Interviewer: What is the target, and where does the binder sit?

Designer: The target is Snurportin-1 from teleost fish. A 66-residue helical minibinder lies along a helix near the start of the target chain. Every structure and outcome here is predicted by a model, with no binding measurements behind it.

Interviewer: The target sequence is: MAFPAQDPYVLKASCKTYYETIRKTYRMNQEDNLQKKEDMIAARRRQRRRRLIKSRANVLQTEEERAIWTTVTVDMVSDEEDAILDGKPVWIVRPPERSTELSELCGVLQKRLDANQKYVLTHHARVGAERIDH

The starting binder is: NSSGSLSDEEVEAQLQHFIQLFKIIYNSGLFDKETVEEIAEYVVSLLIEMGYDDEAEEFAEKYFNQ

The predicted pose of the binder on its target:
Amino acid sequence: MAFPAQDPYVLKASCKTYYETIRKTYRMNQEDNLQKKEDMIAARRRQRRRRLIKSRANVLQTEEERAIWTTVTVDMVSDEEDAILDGKPVWIVRPPERSTELSELCGVLQKRLDANQKYVLTHHARVGAERIDH
Amino acid sequence: NSSGSLSDEEVEAQLQHFIQLFKIIYNSGLFDKETVEEIAEYVVSLLIEMGYDDEAEEFAEKYFNQ
């Protein structure tokens, strides 16, 4: 009895077709709908903010910090925007308007994350501050 | 305004399904490194084009250096 064997040529061709189909759908959404493109960019920024809240929650140390962090929403943490700096992919940090106290806590928590080698290996370098300053 | 969340969810679901397909292929042990890496390159290319650069880097680190 012959088992169905995945021919590498057939498999690669099928995966290429699947890749091209997904890419075409994405491009059509971007090219033909400015509102949809803006919505997708906003959703991506929001997802990064949600992950940032979760990551920072893992490095809280005091009950005071934990109490503050339970009140933090996605609108209170910085955006991380894709950019290229000196040929290297980075994230530009764009903090929201927020209290000085919260901005300082975000900076402290981010330093704790940046000291974690596993975190650093899986995230782009950040450019910019967690505080809007004069 | 057509719902961008509906189209975004479909593209995201397709990406997730493709990633799962890749993991099945990778874990099967049935295909050589060159074949697996060619397919992995398609996944990375999608992740980069869709703005998932962290995920692309993490994926590449996990699946290309075998």

Which parts meet at the outset?

Designer: The binder's first two helices cover a target face running from L11 and C15 through Y18, Y19 and I22 to Y26. This binder is our working design until a variant improves on it.

Interviewer: The first trial is L46K, in binder helix 2. What happens?

Designer: The leucine rests against target Y19, I22 and R23. Lysine is computed to be strongly unfavorable, and the binder can no longer be placed reliably. A positive charge probably suits neither the nonpolar patch nor the arginine beside it. Leucine stays.

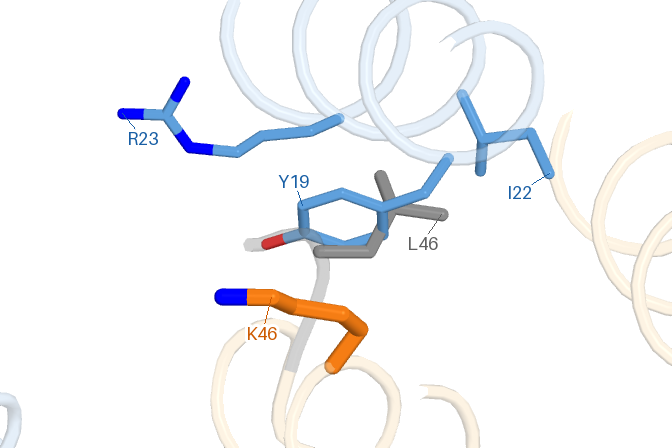
Binder L46K beside target Y19, I22 and R23, with the old side chain gray, the new one orange and target residues blue. Each close-up shows one of several predicted models, with close polar atoms joined by dashes; a bond that most other predictions lack is treated as absent in the text.

Interviewer: What about F31M+E49Y+D53E?

Designer: Binder F31, in a loop, touches target Q6 and L11. Binder E49, in helix 2, meets target R23 and Y26 and pairs with R27, while binder D53, in helix 3, grazes target R48. The combination is computed to be favorable and becomes the working design.

The methionine lies against target P8 and L11. The tyrosine keeps target R23 and Y26, adds I84 and H124, and makes a backbone hydrogen bond with R44. The longer glutamate forms salt bridges with target R48 and R51 and touches W91. Added reach and aromatic surface may both help, but this trial cannot separate them.

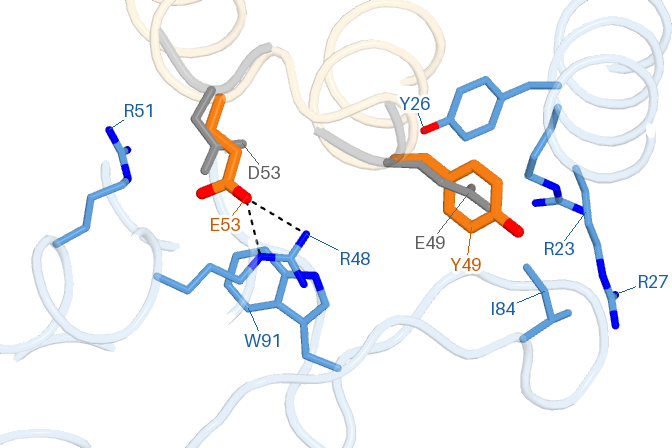
Binder E49Y and D53E near target R23, Y26, R27, R48 and R51, with the old binder laid onto the new pose.

Interviewer: How does Y49H+M50Y+A60V fare?

Designer: Binder Y49 has the contacts just described, and its neighbor M50 meets target Y26, with a backbone hydrogen bond to R44. Binder A60, in helix 3, skims target T122. These mutations are computed to be highly unfavorable, leaving no dependable pose, and are dropped. Reshaping adjacent side chains around target Y26 may spoil the fit.

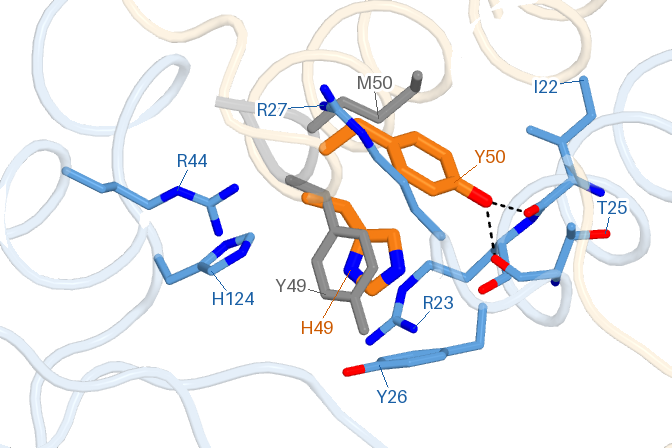
Binder Y49H and M50Y with target R23, Y26, R44 and H124.

Interviewer: And S45A+Y49M+E57I?

Designer: Binder S45, a turn from Y49, hydrogen-bonds to target Y19 and H124. In helix 3, binder E57 pairs with target R51 and touches T122. The set is computed to be unfavorable and is not kept. Alanine still touches target Y19 but loses the hydrogen bonds, methionine retains only target R23 and Y26, and isoleucine meets target R51, T122 and H123 without a charge. Lost polar bonds or the lost ring could be responsible.

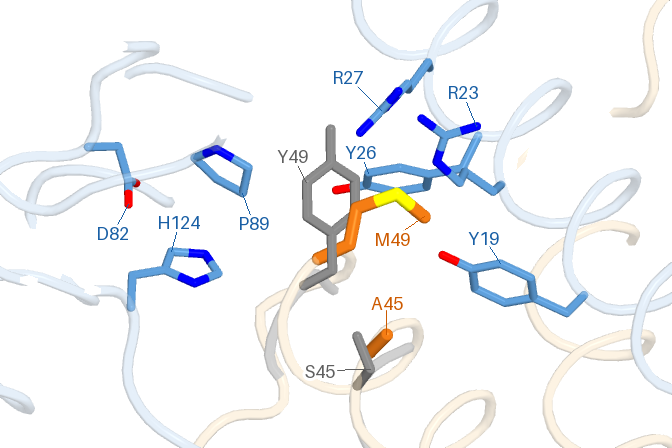
Binder Y49M and S45A with target Y19, R23, Y26 and H124.

Interviewer: What does L21K+D54N+E57F do?

Designer: Binder L21, in helix 1, leans on target Y18, and binder D54 and E57 both form salt bridges with target R51. The result is computed to be very unfavorable, so the working design stands. Lysine only brushes target S14, asparagine hardly reaches target Q47, and phenylalanine lies against target R51, T122 and H123. Stripping acids from around that arginine is a plausible cause, as is charging a nonpolar contact.

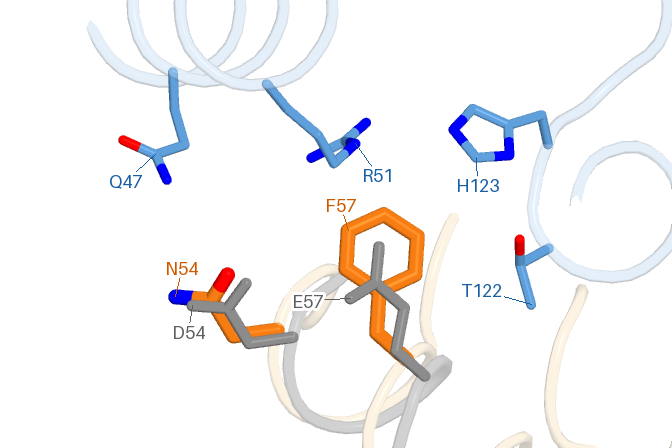
Binder E57F and D54N with target Q47, R51, T122 and H123.

Interviewer: What comes of L46Q+I48L+G51Q?

Designer: Binder L46 occupies its patch by target Y19 and I22, while binder I48 contacts target W91, T122, H123 and H124. Binder G51, in the following loop, just reaches target R44. Computed to be strongly unfavorable, the variant has no trustworthy placement and is discarded. A polar residue at binder position 46 is again suspect, although the other mutations may contribute.

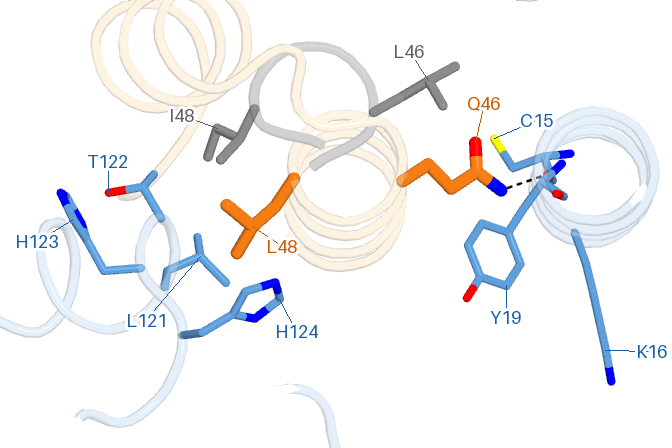
Binder I48L and L46Q with target Y19, T122, H123 and H124.

Interviewer: How about Y42E+E53D+A56E?

Designer: Binder Y42, in helix 2, covers target K16 and Y19. Binder E53 pairs with target R48 and R51, and binder A56 lightly touches target T122. This trial is also computed to be heavily unfavorable, with no reliable pose, and nothing carries forward. Removing the ring and shortening the acid could each cost contact, however well negative charge might seem to suit this basic surface.

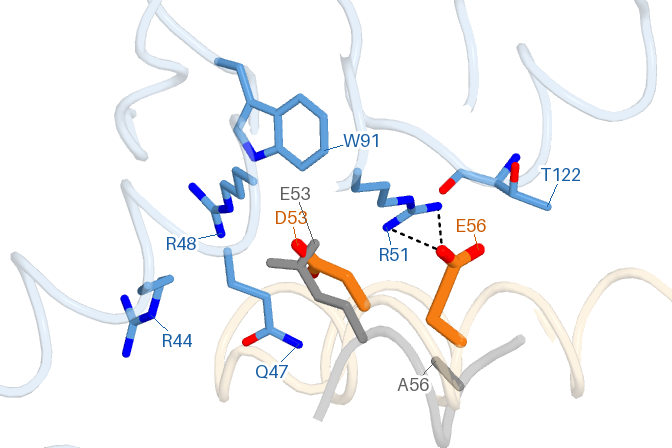
Binder E53D and A56E with target R48, R51, W91 and T122.

Interviewer: What is predicted for T35S+E57Q+E61L?

Designer: Binder T35, in helix 2, meets target K12. Binder E57 and E61, in helix 3, pair with target R51 and K118 respectively. Together the mutations are computed to be unfavorable and are set aside. Serine and leucine scarcely reach those lysines, and glutamine keeps only target T122. The missing salt bridges offer a likely explanation.

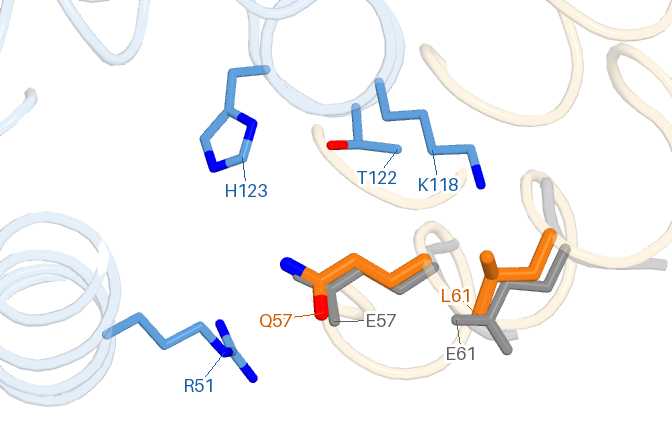
Binder E57Q and E61L with target R51, K118 and T122.

Interviewer: And A56N alone?

Designer: The alanine, in helix 3, has only glancing contact with target T122. Asparagine is computed to be unfavorable, so alanine remains. The new side chain hydrogen-bonds to the backbone of target T122, but binder I48 loses that residue and binder Y49 loses target I84. Other contacts appear as well, so the cause is unclear.

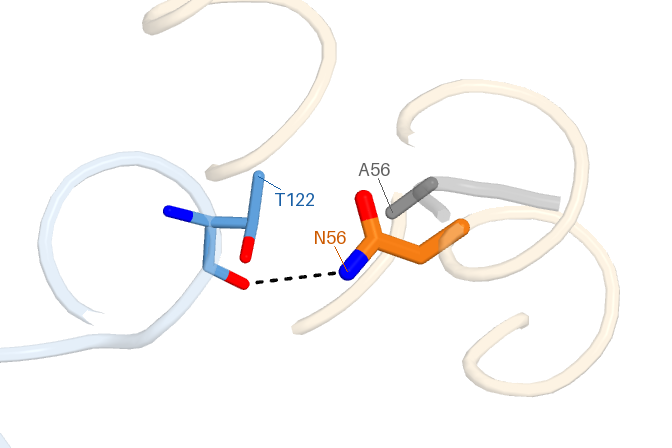
Binder A56N beside target T122.

Interviewer: Y49E restores the starting residue. What follows?

Designer: The tyrosine spans target R23, Y26, I84 and H124. Going back is computed to be unfavorable, and tyrosine is retained. Glutamate recovers the salt bridge with target R27 and keeps R23 and Y26, but gives up I84 and H124. Since this mutation stands alone, it suggests that the ring's broad contact is worth more here than the charge pair.

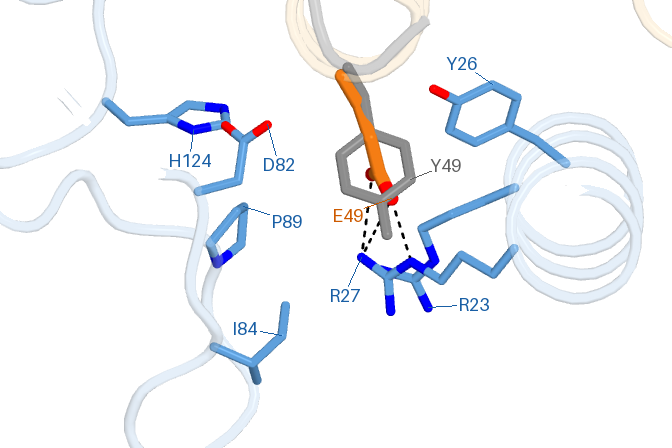
Binder Y49E with target R23, Y26, R27, I84 and H124.

Interviewer: What happens with D54W?

Designer: This helix 3 aspartate forms a salt bridge with target R51. The swap is computed to be unfavorable and is left behind. Tryptophan rests against target K54 instead, which apparently does not repay the lost pairing.

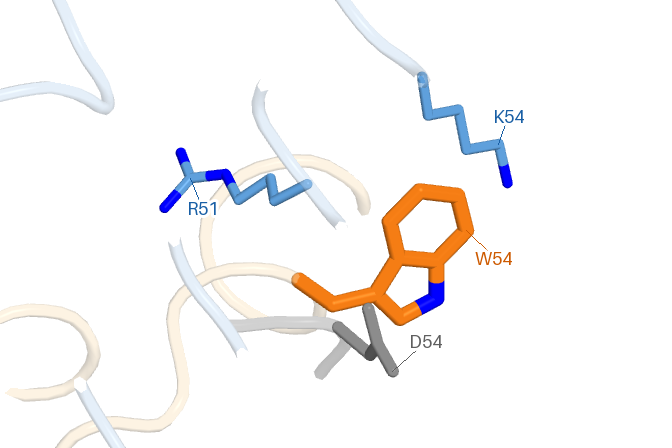
Binder D54W with target R51 and K54.

Interviewer: And Q66L, at the binder's C-terminus?

Designer: The glutamine has no consistent partner on the target. Leucine is computed to be favorable and joins the working design. It contacts target K118 and L121, probably giving the tail a nonpolar resting place on that leucine and the lysine's hydrocarbon stem.

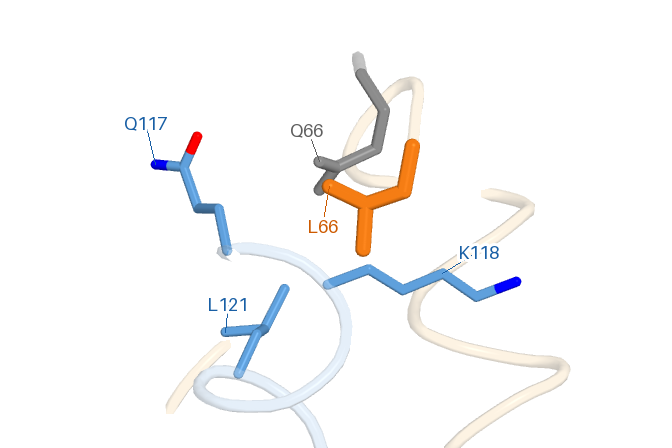
Binder Q66L with target Q117, K118 and L121.

Interviewer: What does E53N do?

Designer: The glutamate bridges target R48 and R51 and touches W91. Its replacement is computed to be strongly unfavorable, so glutamate stays. Asparagine merely touches target R51, and binder M50 loses its backbone hydrogen bond with target R44. A shorter, neutral side chain seems unable to hold the arginines.

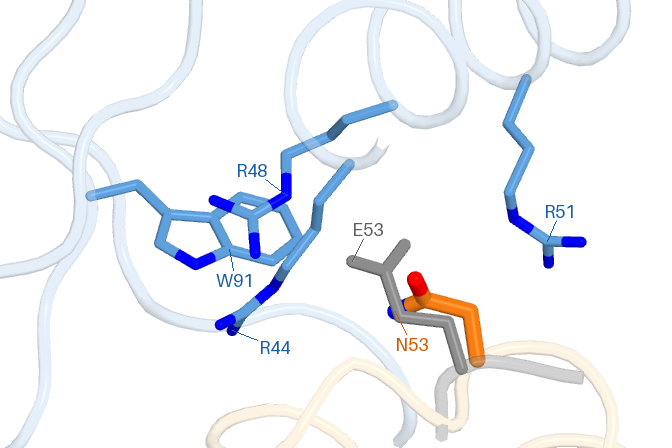
Binder E53N with target R44, R48, R51 and W91.

Interviewer: How does H17L+I24A+E57D turn out?

Designer: In helix 1, binder H17 hydrogen-bonds to target Y18 and binder I24 grazes target M1. Binder E57 pairs with target R51 and touches T122. The trio is computed to be favorable, and all three enter the working design.

Leucine makes little contact with target Y18, and alanine has no steady partner. Aspartate keeps the salt bridge and gains a hydrogen bond to target T122. Meanwhile binder Q14 now hydrogen-bonds to target Y18, though binder L21 loses contact with it. The new polar bonds may explain the gain, but no single mutation can be credited.

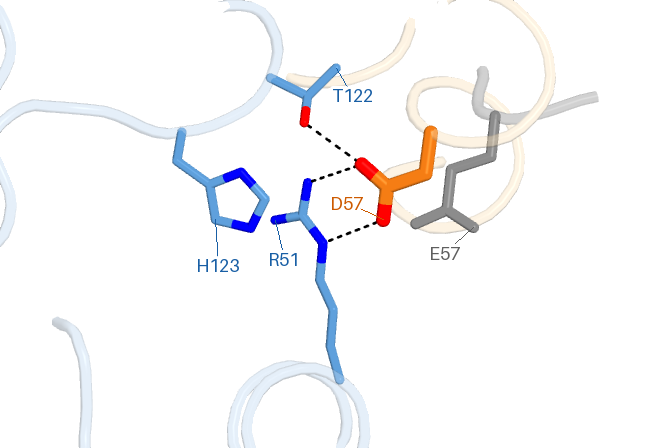
Binder E57D with target R51, T122 and H123.

Interviewer: What about E61S?

Designer: The glutamate holds target K118 through a salt bridge and a backbone hydrogen bond. Serine is computed to be unfavorable and is not adopted. It finds no lasting target contact, presumably lacking both the reach and the charge.

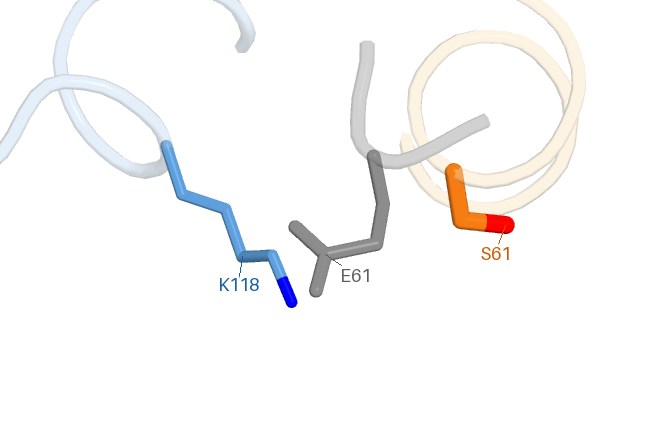
Binder E61S beside target K118.

Interviewer: And E53N on the present working design?

Designer: Binder E53 still pairs with target R48 and R51. Once more the mutation is computed to be strongly unfavorable and is rejected. Asparagine now hydrogen-bonds to target R51, but the salt bridges vanish, and binder D57 and E61 lose hydrogen bonds to target T122 and K118. The glutamate may help position all of helix 3.

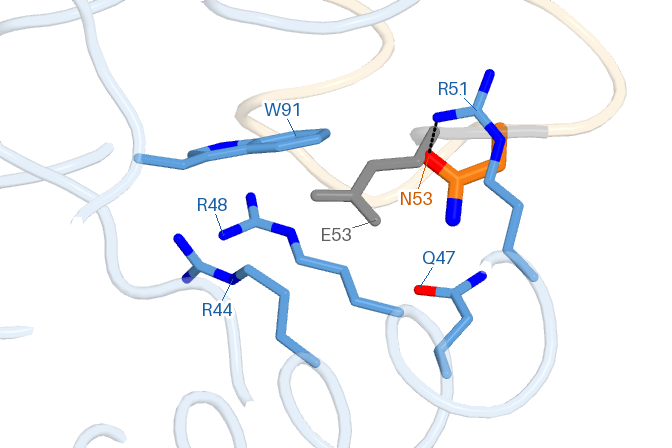
Binder E53N with target R44, Q47, R48, R51 and W91.

Interviewer: Which design is best overall?

Designer: The one carrying H17L+I24A+F31M+E49Y+D53E+E57D+Q66L. It is computed to be far more favorable than the start, with a confidently predicted interface.

Its sequence is: NSSGSLSDEEVEAQLQLFIQLFKAIYNSGLMDKETVEEIAEYVVSLLIYMGYEDEADEFAEKYFNL

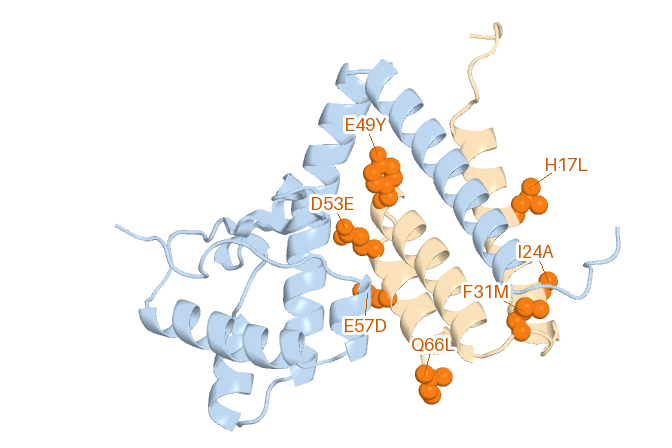
The whole final complex, with the target pale blue, the binder pale orange and side chains that differ from the start as orange spheres.

Interviewer: So what does this target want from a binder?

Designer: The predictions favor nonpolar cover along the target helix from L11 to Y26. The clearest cases are leucine at binder position 46 and tyrosine at 49. Binder F18, I25, M31, I39, Y42 and M50 extend that surface, though none is tested alone.

They also favor acids along binder helix 3: glutamate at 53 for target R48 and R51, aspartates at 54 and 57 near target R51, and glutamate at 61 for target K118. Leucine is preferred to glutamine at binder position 66. Neither it nor binder D54 shows a steady contact in the final model, so their roles are less certain.

The predictions argue against putting charge or polarity at binder position 46, giving up the tyrosine at 49, or neutralizing the helix 3 acids, above all E53.